The target was the Peptidase M10 metallopeptidase domain-containing protein from Thermoleophilia bacterium.

Target sequence: MQVRRHHRATALVVARSTGTQRVSASQLTTARVAVSKLPAADRALLARHGLRVELVPATALEDGMLGATSIVRDADGRWAPTTIRVASRIHGRGVESLAEVVQHEVGHAISVLRSQDRSEDAAGAYARTH

Starting minibinder: ERELILASSANGPVSADRIFDPATGITRLVFRIRRPDPRDGALRESFRLVERDAAGRVLRAADFPRPP

In silico complex, binder last:
Amino acid sequence: MQVRRHHRATALVVARSTGTQRVSASQLTTARVAVSKLPAADRALLARHGLRVELVPATALEDGMLGATSIVRDADGRWAPTTIRVASRIHGRGVESLAEVVQHEVGHAISVLRSQDRSEDAAGAYARTH
Amino acid sequence: ERELILASSANGPVSADRIFDPATGITRLVFRIRRPDPRDGALRESFRLVERDAAGRVLRAADFPRPP
Repeated sequence: MQVRRHHRATALVVARSTGTQRVSASQLTTARVAVSKLPAADRALLARHGLRVELVPATALEDGMLGATSIVRDADGRWAPTTIRVASRIHGRGVESLAEVVQHEVGHAISVLRSQDRSEDAAGAYARTH
Repeated sequence: ERELILASSANGPVSADRIFDPATGITRLVFRIRRPDPRDGALRESFRLVERDAAGRVLRAADFPRPP
């Protein structure tokens, strides 16, 4: 009896395994749970812009990054997010959890889309409230 | 083409400004790095430049206290 649901967390998170660097089912579930806690309007906004959280091997990110939201200027001179990537395996003392990084990076995308706010404070506040 | 990367890190890069030159294939990245000063907790900011060729090989990497 499951009706088709647009903007569900399962559709908003994808795994990008490469060779031997695989994204586990547990990692994917953790990220999907984190996305499921976001407001429905925010999930819909991501879907409207074709944005999904991509779980990637750490080697796909620049050194030292746990997550990365890329933005570019559009023709109107506004910033627009193009990708949201999060390292599927996050380790280390004092390091945010996978769920926290997912919400932080989504926070960057949402803050740019709604307010053109690129600050770390906006993304951090977003992650703390969800 | 210019891209801004807004990041999460463990005491490392908080953003990167990436400029790709299609004529040479060289990518220039300037990372903004913020770390708490262990003596007073104030955020210390520094910058790292990395240039890569089209094959991804690092041509240059350098650290700076101010934007290069």

Binding was never measured, and every structure and outcome described here came from computational prediction.

The first step, A7I in the binder's first strand, was predicted to be damaging relative to the starting design, which served as the reference. Isoleucine lay against target M65 as alanine had, but binder I5 lost M65, binder P13 lost target G64, and the backbone of binder S8 lost its hydrogen bond to target E105. The larger side chain seemed to have been accommodated at its neighbours' expense.

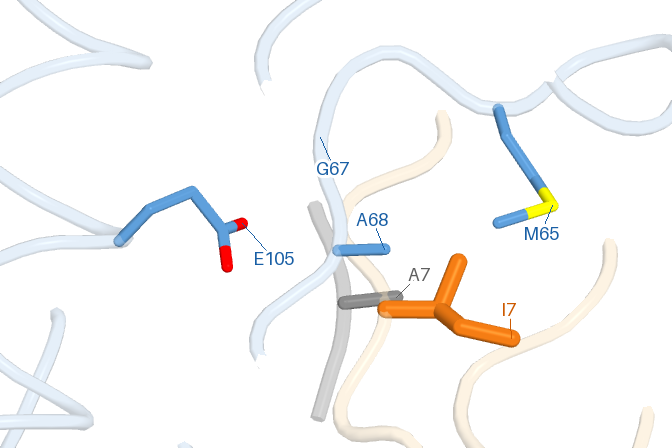
A7I is shown near target M65, G67, A68 and E105, with the old side chain gray, the new one orange and target residues blue. Each close-up shows one of several predicted models, with close polar atoms joined by dashes; the text follows the consensus of the predictions, so the two can differ.

R52Q, in the binder's fourth strand, was far inferior by the score. Arginine had formed a salt bridge with target E62, which neutral glutamine could not reproduce, and the variant could not be placed reliably on the target. The charge pair probably helped to anchor the binder, and the arginine was kept.

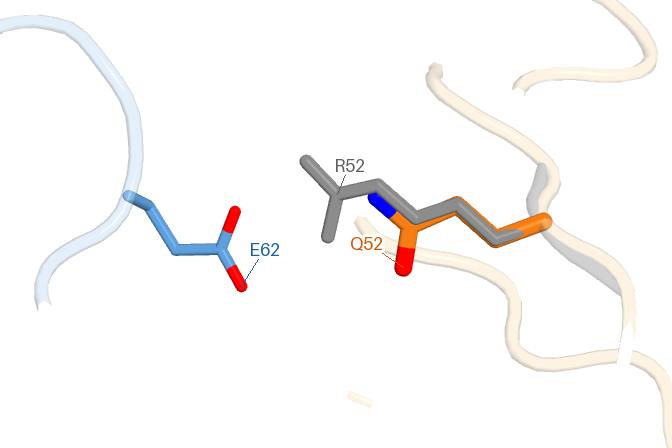
R52Q is overlaid on the earlier design's pose, with target E62.

The loop swap P13I was expected to help, and it became the reference. Proline had rested against target G64 and M65, whereas isoleucine only grazed D63 and M65, and binder N11 now met G64. Isoleucine's own contacts did not explain the gain. Removing the proline ring may have let the loop settle differently.

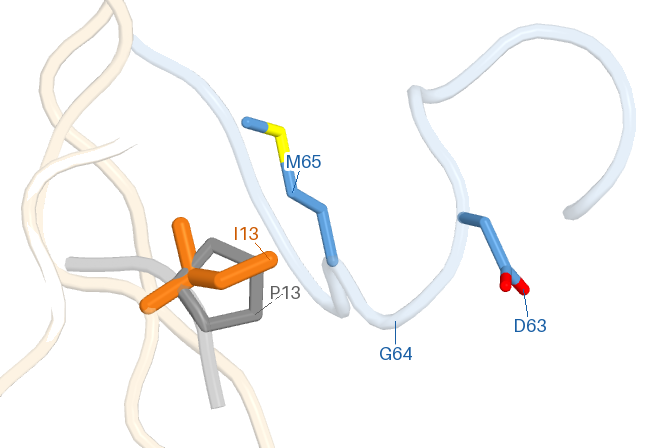
P13I is shown with target D63, G64 and M65.

A7F proved far inferior by the score and was discarded. Phenylalanine reached target A68 as well as M65, and binder S9 and I13 gained contact with M65. However, binder I5 and F31 lost that methionine, and binder N11 left target G64. The ring appeared to disturb the existing fit around M65.

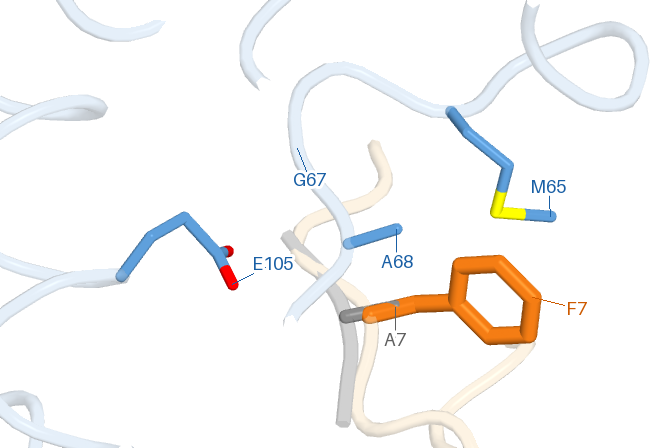
A7F is shown with target M65, G67, A68 and E105.

The next swap, A10V in the binder loop, was predicted to be advantageous. Alanine had only brushed target G64, L66 and V95. Valine nestled against all of them and formed a backbone-to-backbone hydrogen bond with G64, while binder N11 gained a hydrogen bond to the backbone of target D63. The added methyl groups plausibly filled a hydrophobic gap and steadied the loop. The design carrying P13I and A10V became the reference.

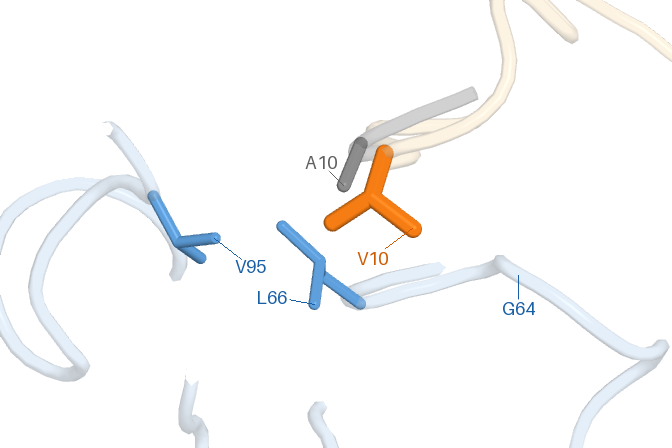
A10V is shown with target G64, L66 and V95.

A7E was expected to hurt severely and was not adopted. Alanine had sat against target M65, but with glutamate the model found no dependable binding arrangement. A longer, charged side chain was probably ill suited to this close, nonpolar contact.

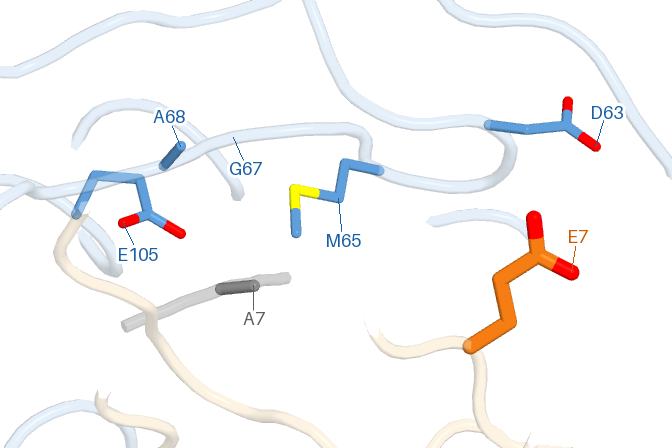
A7E is overlaid on the earlier design's pose, with target D63, M65, G67, A68 and E105.

S8I, in the first strand, was predicted to be highly damaging, so the reference stood. The backbone hydrogen bonds to target L66, G67 and E105 survived, but serine's side-chain bond to E105 gave way to nonpolar contacts with L66, G67 and H104. Binder L29 gained target E62, while binder V10 lost target V95 and binder N11 lost its packing against G64. Isoleucine branches close to the backbone, and bulk there may have displaced the adjoining loop.

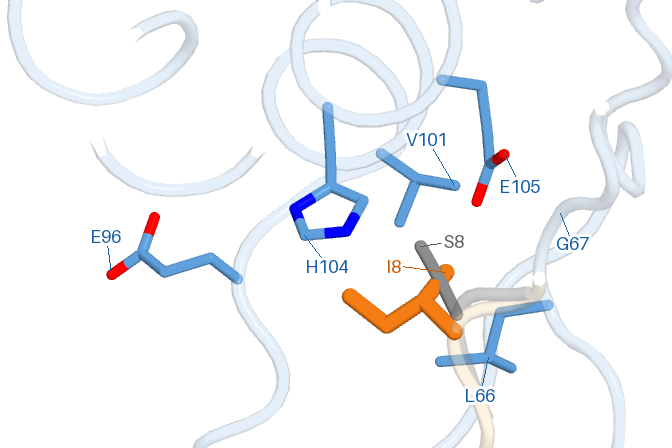
S8I is shown with target L66, G67, E96, V101, H104 and E105.

The swap L4I, nearer the start of that strand, was predicted to be tolerated but was not carried forward. Like leucine, isoleucine formed a backbone hydrogen bond with target I71 and lay against I71 and W79, and binder E3 added packing against target S70. Either isomer apparently covered this hydrophobic patch adequately.

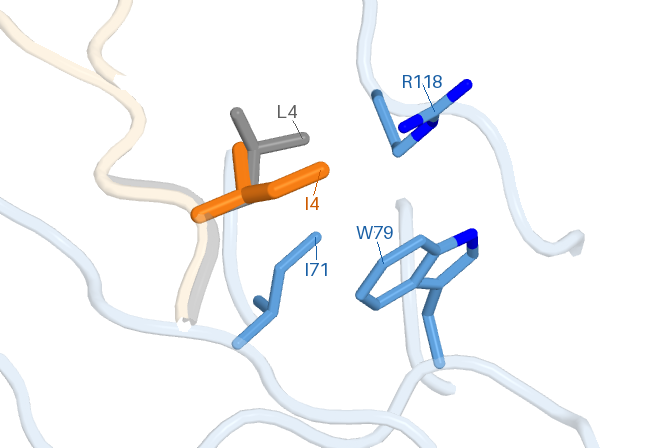
L4I is shown with target I71, W79 and R118.

By the score, L6N fell far below the reference. Binder L6 had paired its backbone with target T69 and laid its side chain against I71, H108 and R118, whereas the asparagine variant could not be positioned with confidence. A polar amide was likely a poor substitute for leucine's nonpolar surface in the middle of the strand.

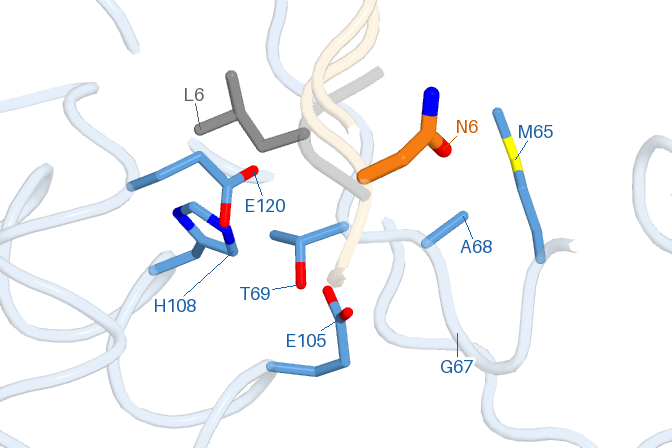
L6N is shown with target M65, G67, A68, T69, E105, H108 and E120.

The loop swap N11S was also expected to hurt greatly. Asparagine had hydrogen-bonded to the backbone of target D63 and rested on G64, which serine scarcely reached. Binder V10 lost its packing against G64 too, although binder E3 gained packing against target S70. Serine was presumably too short to secure the loop, and N11 was retained.

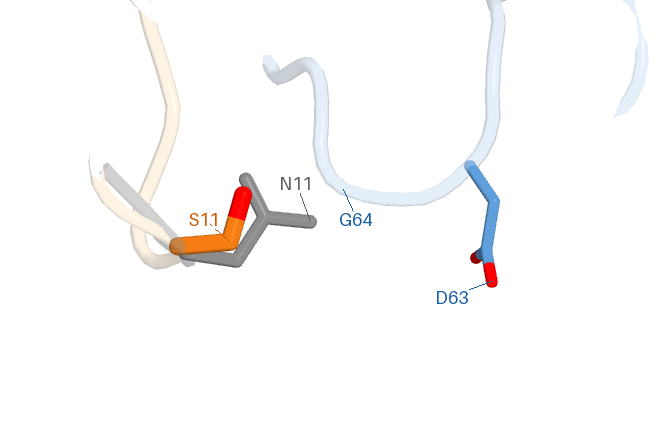
N11S is shown with target D63 and G64.

S8M scored about level with the reference, which stayed unchanged. Methionine preserved the backbone bonds to target L66, G67 and E105 and extended to V101 and H104. As with isoleucine, the side-chain bond to E105 disappeared and binder V10 lost target V95, so those losses alone could not explain the earlier penalty. The flexible, unbranched methionine probably fitted better than isoleucine, offsetting the missing bond with new packing.

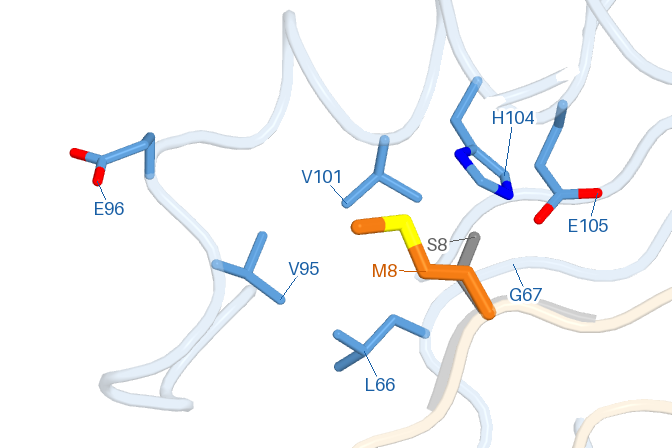
S8M is shown with target L66, G67, V95, E96, V101, H104 and E105.

L4S was inferior by the score and was set aside. Serine kept the backbone bond to target I71 and still touched I71 and W79, while binder E3 gained packing against target S70 and V72. The contact partners therefore did not account for the decline. A small polar side chain probably buried less of the patch than leucine or isoleucine.

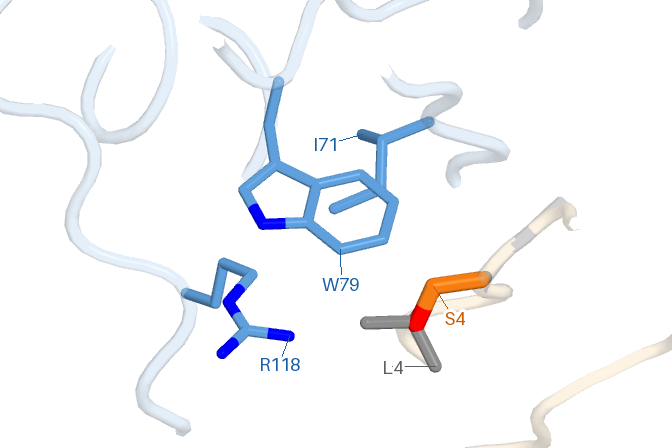
L4S is shown with target I71, W79 and R118.

For A7Y, the prediction was severe damage. Tyrosine added target A68 to alanine's contact with M65, binder S9 gained M65, and binder E3 gained packing against target S70 and V72. Meanwhile, binder I5, L6 and N11 lost their packing against target M65, I71 and G64, respectively. Like phenylalanine, tyrosine seemed to unsettle the surrounding interface, and it was rejected.

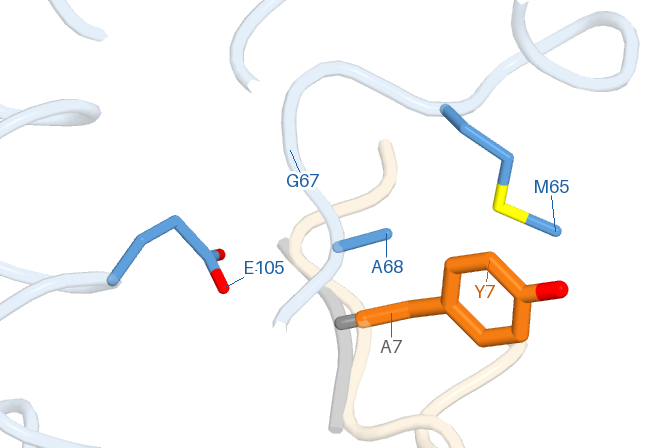
A7Y is shown with target M65, G67, A68 and E105.

S9F, at the end of the first strand, was far inferior to the reference by the score. Serine had made only glancing contact with target G64, M65 and L66, yet phenylalanine left the complex without a trustworthy model. Light contact evidently did not guarantee room for an aromatic ring.

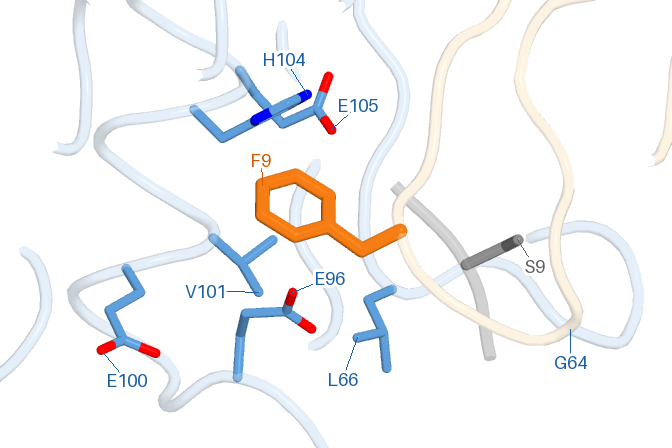
S9F is shown with target G64, L66, E96, E100, V101, H104 and E105.

A7V was expected to hurt badly and was likewise dropped. In place of alanine's contact with target M65, the prediction offered no reliable placement of the binder. Even this modest enlargement may have crowded the strand against the target.

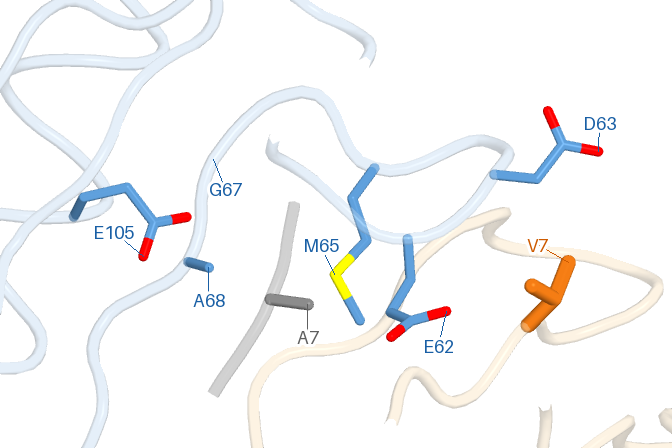
A7V is overlaid on the earlier design's pose, with target E62, D63, M65, G67, A68 and E105.

A7L was predicted to be strongly damaging, leaving the reference in place. Leucine touched target M65 and A68, and binder E3 gained packing against target S70 and V72, but binder I5 again lost M65 and binder N11 lost its packing against G64. Every replacement at position 7 was larger than alanine and fared worse, suggesting limited space, although the penalty did not simply follow size.

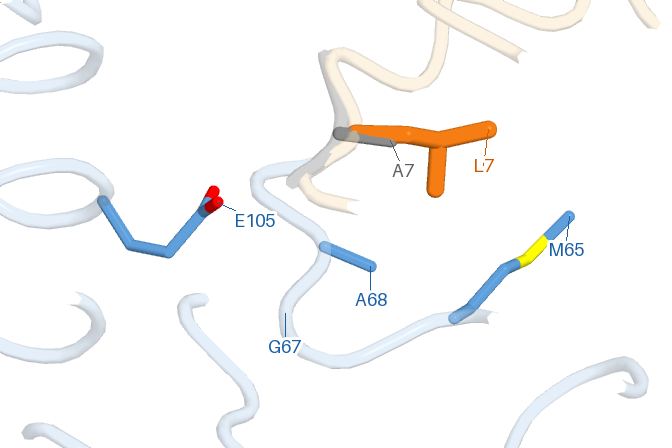
A7L is shown with target M65, G67, A68 and E105.

The best design overall combined A10V and P13I. It was far superior to the starting design by the score, and its interface was predicted with confidence.

Final minibinder: ERELILASSVNGIVSADRIFDPATGITRLVFRIRRPDPRDGALRESFRLVERDAAGRVLRAADFPRPP

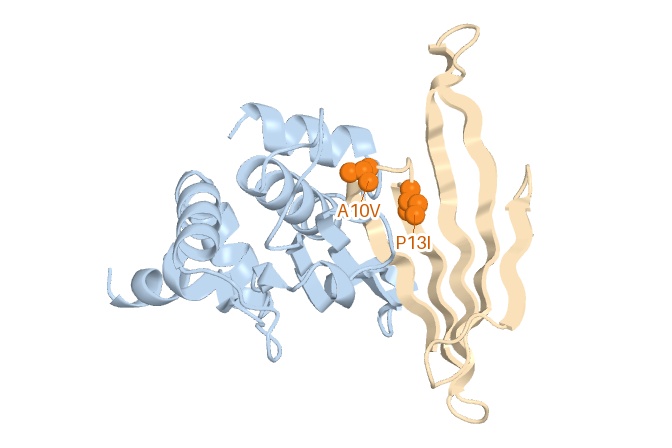
The final complex is shown with the target pale blue, the binder pale orange and the side chains that differ from the start as orange spheres.

Taken together, the predictions favored a binder strand whose backbone paired with target L66, G67, T69 and I71. Along it, they preferred leucine or isoleucine at position 4 against target I71 and W79, leucine at 6 against I71, H108 and R118, and alanine at 7 beside M65. Position 8 accepted serine bonded to target E105 or methionine reaching V101 and H104, and position 9 did better with serine than with a bulky ring. In the loop, they favored valine at 10 against target L66 and V95, asparagine at 11 bonded to the D63 backbone, and isoleucine over proline at 13, while binder R52 supplied the positive charge for target E62. They weighed against polar replacements at 4 and 6, enlargement at 7, isoleucine's branched bulk at 8, shortening at 11 and loss of the charge at 52.